The target was a nuclease-related domain-containing protein from Bacillaceae.

Target sequence: MLYKSRTKPVELKQLSSLDTRMTLPSKDKQHFINLSRGYEGEVLFDSLTEKLTCDCLLLNDLLLKANNSLFQIDSLLISSRKIHLFEVKNFEGDYNYETNRFVKLPQYEITNPLHQLSRSESLLRQLLLKDNINLPIEASLIFINPEFTLYQAPLNKPMIFSNPDQKLLERIKFNAFQFK

Starting binder sequence: MPDELTEEFIEELFAAAKLNISDDGRYVIVEFPGNNFPNFIQFARPGETIEEALERKKESYREFLEERLQ

All structures and binding changes described here came from computational prediction, not from experiment.

The first candidate carried the binder mutation Ala44→Gly and was predicted to bind worse than the starting design. Ala44 sat in a loop and only grazed the target's Pro146 and Asn163. With glycine, the binder could not be placed reliably on the target. So little contact hardly explained the loss, but glycine may have loosened the backbone. The starting design remained the incumbent.

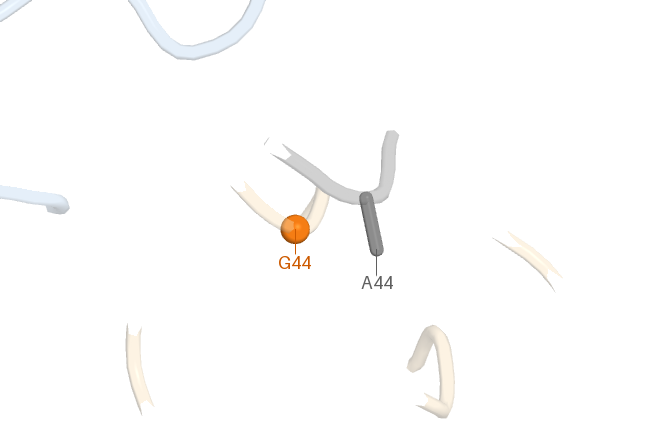
Ala44→Gly, with no target residue near enough to draw; close-ups show the old side chain in gray, the new one in orange and target residues in blue. The close-ups each come from a single predicted structure, whose polar contacts are dashed; the text follows the consensus of the predictions, so the two can differ.

Phe40→Met, in the binder's third strand, was favored by the calculation. Phenylalanine had rested against the target's Tyr151, and methionine did the same, perhaps fitting more easily because it is flexible. Elsewhere, the binder's Asp24 no longer lay close to the target's like-charged Asp165. Either difference could have helped. This candidate became the incumbent, and Met40 was carried forward.

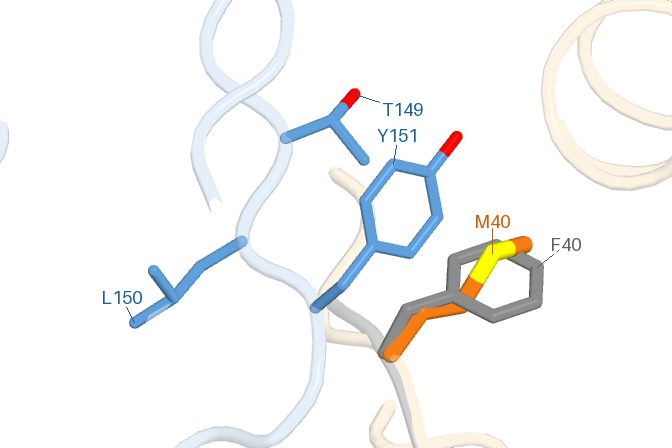
Phe40→Met beside target residues Thr149, Leu150 and Tyr151.

With Asn39→Glu, the modelled interaction got much weaker. This loop asparagine had paired its backbone with that of the target's Gln152, while its side chain hydrogen-bonded to the backbone of Gln152 and Ala153. Glutamate kept the backbone pairing but lost the side-chain bonds, probably because it is longer and, unlike an amide, has no hydrogen to donate. The binder's Asp24 also returned to the vicinity of the target's Asp165.

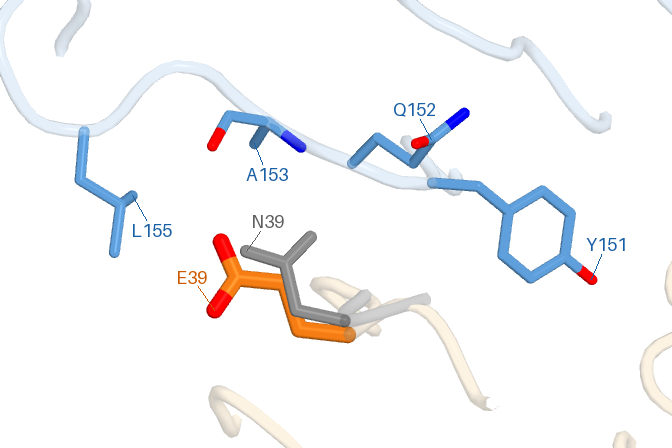
Asn39→Glu with target residues Tyr151, Gln152, Ala153 and Leu155.

Arg26→Trp left predicted binding about the same. In its binder loop, arginine had hydrogen-bonded to the backbone of the target's Asn163 and touched that residue, Asp165 and Lys167. Tryptophan gave up the bond and lay against Ser162, Asn163 and Leu168. A polar contact had apparently been traded for ring contacts of similar worth, and the incumbent stayed.

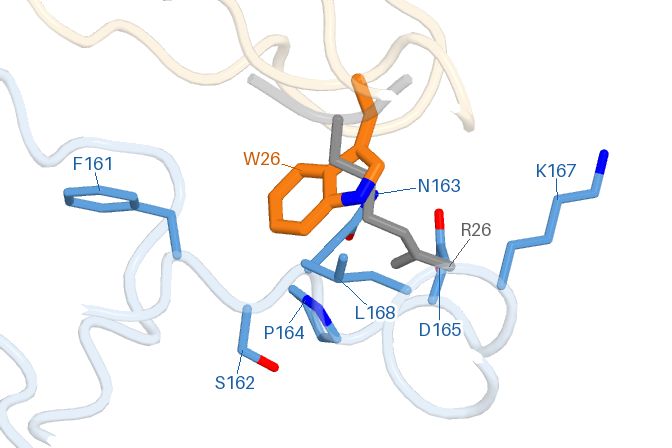
Arg26→Trp near target residues Ser162, Asn163, Asp165, Lys167 and Leu168.

The candidate with Ala44→Val was expected to be a weaker binder. In the incumbent, the backbone of Ala44 hydrogen-bonded to the target's Asn163, whereas valine made no consistent contact. The binder's Gln42 and Arg45 also lost close contact with the target's Thr149 and Glu147, respectively, although Met40 reached Thr149. Since both glycine and branched valine fared worse, alanine probably suited the shape of this loop.

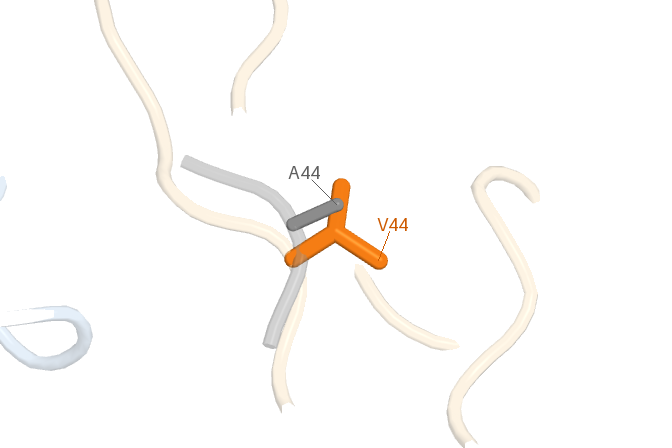
Ala44→Val, with no target residue close enough to be shown.

Ile41→Tyr was predicted to be harmful. From the binder's third strand, isoleucine had formed a backbone hydrogen bond with the target's Leu150 and nestled against Ala153 and Phe161. Tyrosine preserved the bond and the Phe161 contact but lost Ala153, suggesting that a long, polar-tipped ring fitted this nonpolar spot poorly. The binder's Met40 gained contact with the target's Thr149, while its Asp24 again approached the target's Asp165.

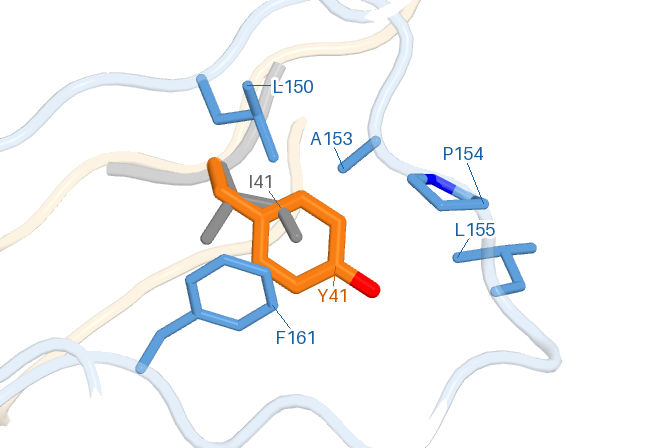
Ile41→Tyr among target residues Leu150, Ala153, Pro154, Leu155 and Phe161.

Gln42→Pro was strongly disfavored by the calculation. Glutamine, also in the third strand, had lain against the target's Thr149 and hydrogen-bonded to it. With proline, no dependable arrangement of the complex emerged. Proline lacks both the polar side chain and the backbone NH, and its ring fits strands badly, so it may have disrupted the strand as well as removing the bond.

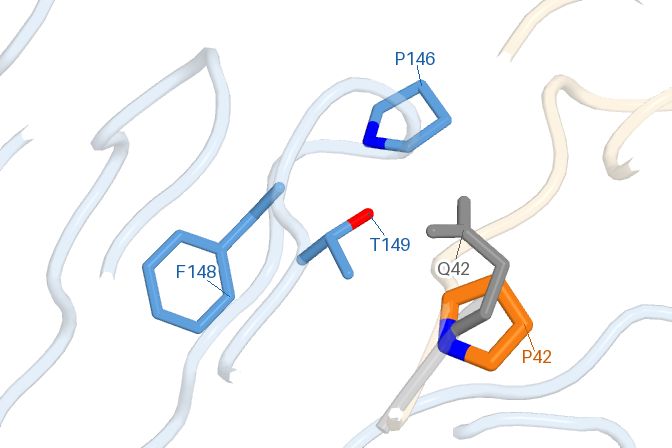
Gln42→Pro next to target residues Pro146, Phe148 and Thr149.

The Asn39→Trp candidate was predicted to bind far worse. In place of asparagine's hydrogen bonds to the backbone of the target's Gln152 and Ala153, there was no trustworthy binding geometry to inspect. Together with the glutamate result, this suggested that the site called for a short amide, whose reach and bonding pattern neither a longer acid nor a bulky ring could copy.

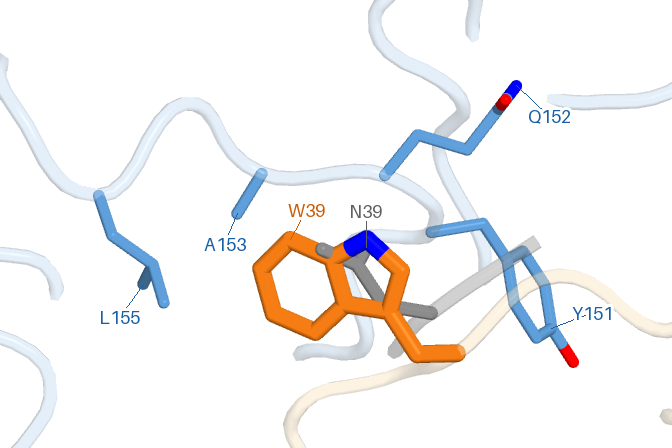
Asn39→Trp with target residues Tyr151, Gln152, Ala153 and Leu155.

Asp23→Gln was predicted to be harmless, though no improvement. The aspartate, in a binder loop, had no lasting contact with the target, and glutamine merely brushed the target's Lys167. Removing a charge this far out on the rim seemed to matter little, and the mutation was not kept.

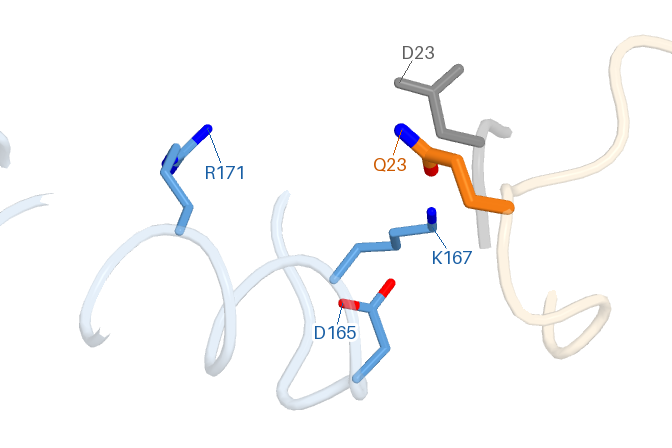
Asp23→Gln and target residues Asp165, Lys167 and Arg171.

Arg68→Phe, in the binder's second helix, made the modelled interaction stronger. Arginine had formed a salt bridge with the target's Glu98, while phenylalanine instead leaned on the target's Gln152. A salt bridge exposed to water often contributes little, because both charges are already well solvated, so covering Gln152 with a flat ring may have been worth more. The new incumbent carried Phe40→Met/Arg68→Phe.

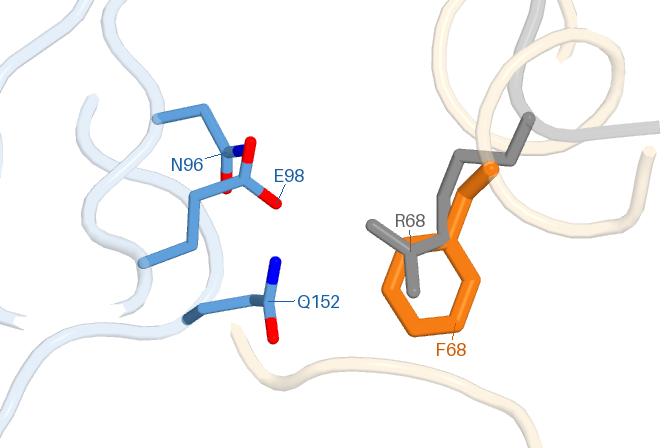
Arg68→Phe with target residues Asn96, Glu98 and Gln152.

Lys57→Met gave a candidate expected to be a much weaker binder. Lysine, in the same helix, had formed a salt bridge with the target's Asp94 and had both touched and hydrogen-bonded to Thr149. Methionine, similar in shape but uncharged, held no steady contact, and the binder's Arg45 also lost close contact with the target's Glu147. Unlike the charge at position 68, this one appeared essential, perhaps because it tied an acid and a nearby hydroxyl into a network.

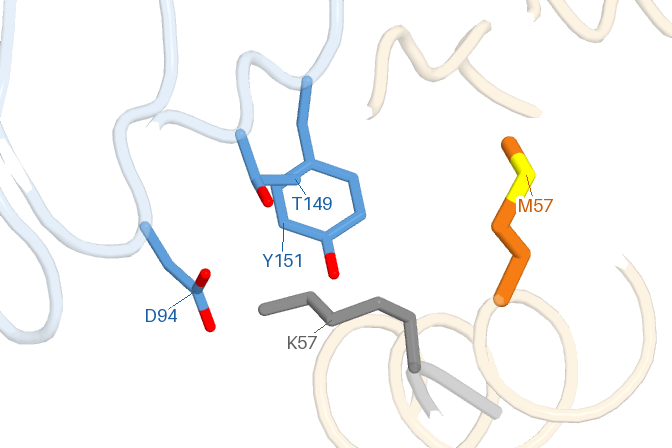
Lys57→Met facing target residues Asp94, Thr149 and Tyr151.

Phe43→Trp, in the binder's third strand, was disfavored by the calculation. Phenylalanine had occupied a pocket lined by the target's Asn145, Pro146, Phe148, Phe161, Ser162 and Asn163. Tryptophan added contact with Ile144 and a hydrogen bond to the backbone of Phe161, but lost Phe148. The larger ring probably sat awkwardly, at a cost the new bond did not repay.

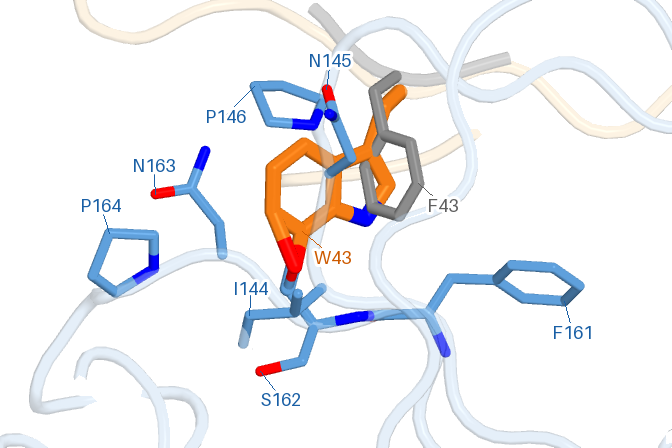
Phe43→Trp among target residues Ile144, Asn145, Pro146, Phe161, Ser162 and Asn163.

The Phe43→Met candidate was predicted to bind better. Methionine kept phenylalanine's contacts with the target's Asn145, Pro146, Phe148 and Phe161, let go of the polar Ser162 and Asn163, and reached Phe143. The binder's Met40 also gained contact with the target's Thr149. Considering the tryptophan result, a slim, flexible chain seemed to fit this pocket better than a rigid ring. Met43 joined Met40 and Phe68 in the new incumbent.

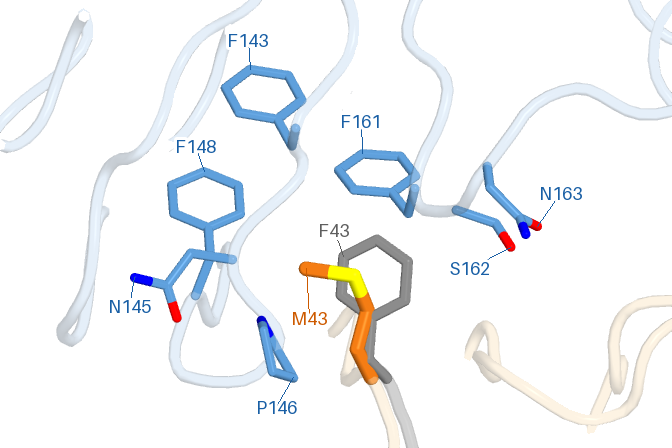
Phe43→Met among target residues Phe143, Asn145, Pro146, Phe148 and Phe161.

Tyr61→Leu was predicted to be very harmful. From the binder's second helix, tyrosine had pressed against the target's Tyr151, which the shorter leucine scarcely reached. The binder's Pro38 now touched Tyr151, but its Asn39 lost close contact with the target's Gln152 and the bond to Ala153, and its Gln42 loosened from Thr149. The aromatic pairing therefore seemed to hold the neighboring strand and loop in position too.

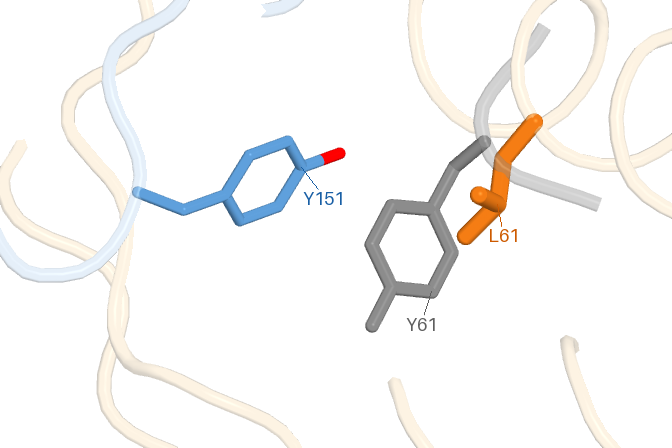
Tyr61→Leu beside the target's Tyr151, with the old binder superimposed on the new pose.

With Asp23→Glu, the modelled interaction was essentially unchanged. Neither acid engaged the target consistently, in keeping with the indifference to glutamine at this loop position. The binder's Met43 lost touch with the target's Phe143 at no evident cost. The incumbent was retained.

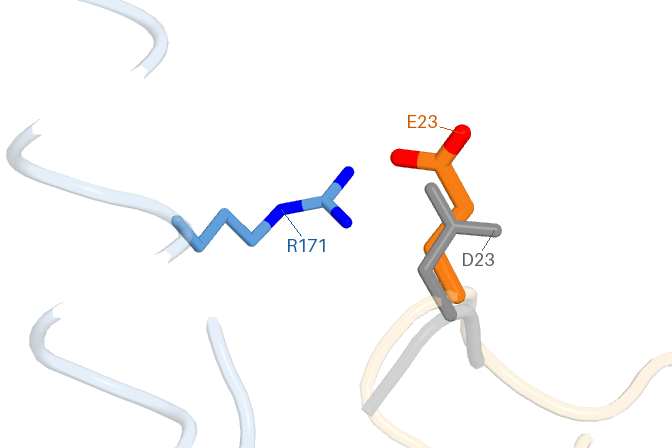
Asp23→Glu and the target's Arg171, with the old binder superimposed on the new pose.

Phe64→Leu made the modelled interaction weaker. This phenylalanine, about a helical turn beyond the binder's Tyr61, had spanned the target's Asn96, Leu105 and Tyr151, whereas leucine reached only Tyr151. Being hydrophobic was apparently not enough, and the breadth of the ring was probably needed to cover the patch.

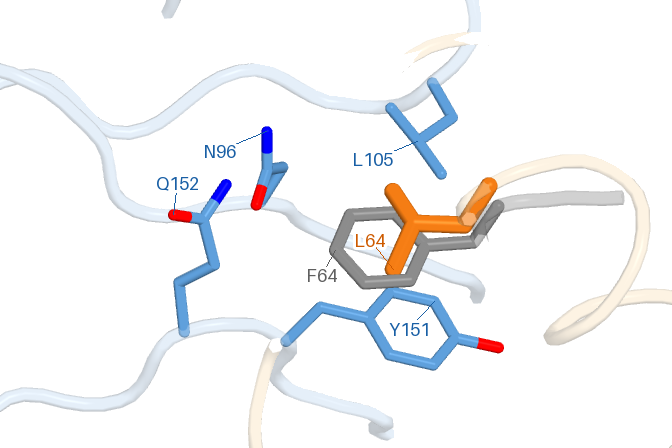
Phe64→Leu with target residues Asn96, Leu105, Tyr151 and Gln152.

Ser60→Asn, also in the second helix, was neither favored nor disfavored by the calculation. Serine had only skimmed the target's Asp94 and Tyr151, and asparagine formed a hydrogen bond with Asp94. Meanwhile, the binder's Met43 lost contact with the target's Phe143 and Phe148. The changes may have cancelled, or a bond that replaced one to water may simply have added little. Serine stayed.

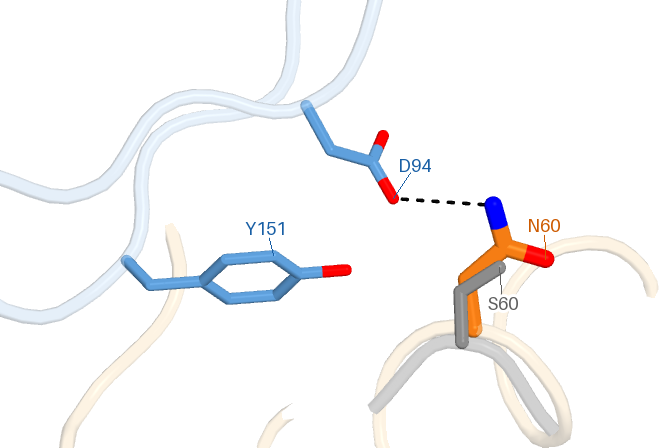
Ser60→Asn near target residues Asp94 and Tyr151.

The Ile41→Leu candidate was expected to bind about as well as the incumbent. Leucine reproduced isoleucine's backbone bond with the target's Leu150 and its contacts with Ala153 and Phe161. The binder's Pro46 gained contact with the target's Pro146, while its Met43 lost the target's Phe143 and Phe148. Unlike tyrosine, an aliphatic chain of the same size seemed to fit, but it did not displace the incumbent.

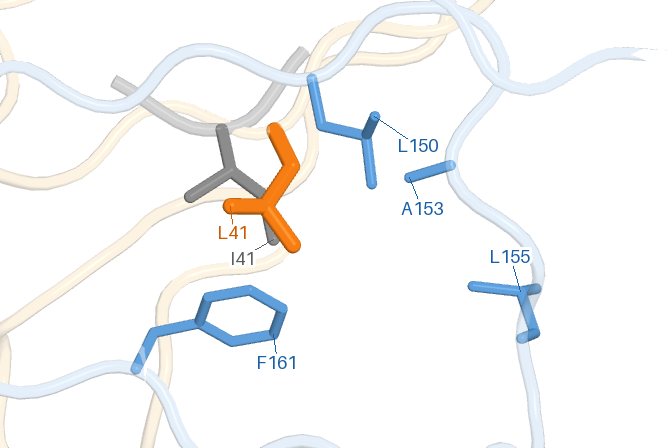
Ile41→Leu among target residues Leu150, Ala153, Leu155 and Phe161.

The best design overall carried Phe40→Met/Phe43→Met/Arg68→Phe. It was predicted to bind far better than the starting design, with a confidently modelled interface.

Final binder sequence: MPDELTEEFIEELFAAAKLNISDDGRYVIVEFPGNNFPNMIQMARPGETIEEALERKKESYREFLEEFLQ

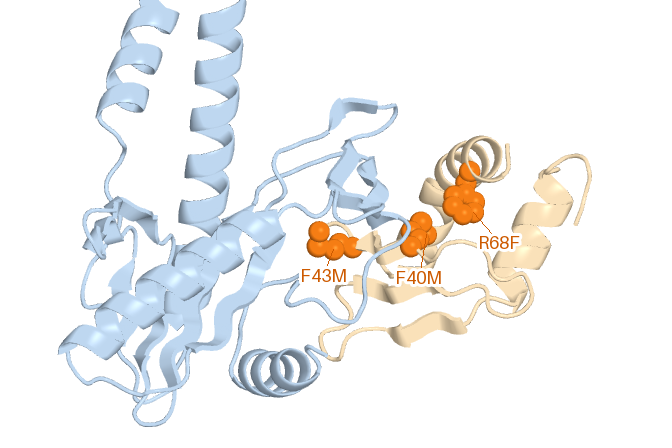
The whole final complex, with the target in pale blue, the binder in pale orange and the side chains that differ from the start as orange spheres.

Taken together, the predictions favored a binder that laid its third strand and the preceding loop along target residues 149 to 153, with backbone bonds to Leu150 and Gln152. On the binder, that meant asparagine at 39 to bond with the target's backbone, methionine at 40 against the target's Tyr151, and isoleucine or leucine at 41 against Ala153 and Phe161. Glutamine at 42 bonded to the target's Thr149, flexible methionine at 43 suited the pocket by Pro146 and Phe161, and alanine was preferred at 44.

From the binder's second helix, the predictions favored lysine at 57 for the target's Asp94 and Thr149, and aromatic rings at 61, 64 and 68 to cover Tyr151, Asn96, Leu105 and Gln152. Binder positions 23, 26 and 60 tolerated the substitutions tried but offered no gain. The changes to avoid, according to the calculation, were replacing Asn39, removing the charge at 57, shrinking the rings at 61 or 64, putting oversized rings at 41 or 43, and disturbing the backbone with proline at 42 or with glycine or valine at 44.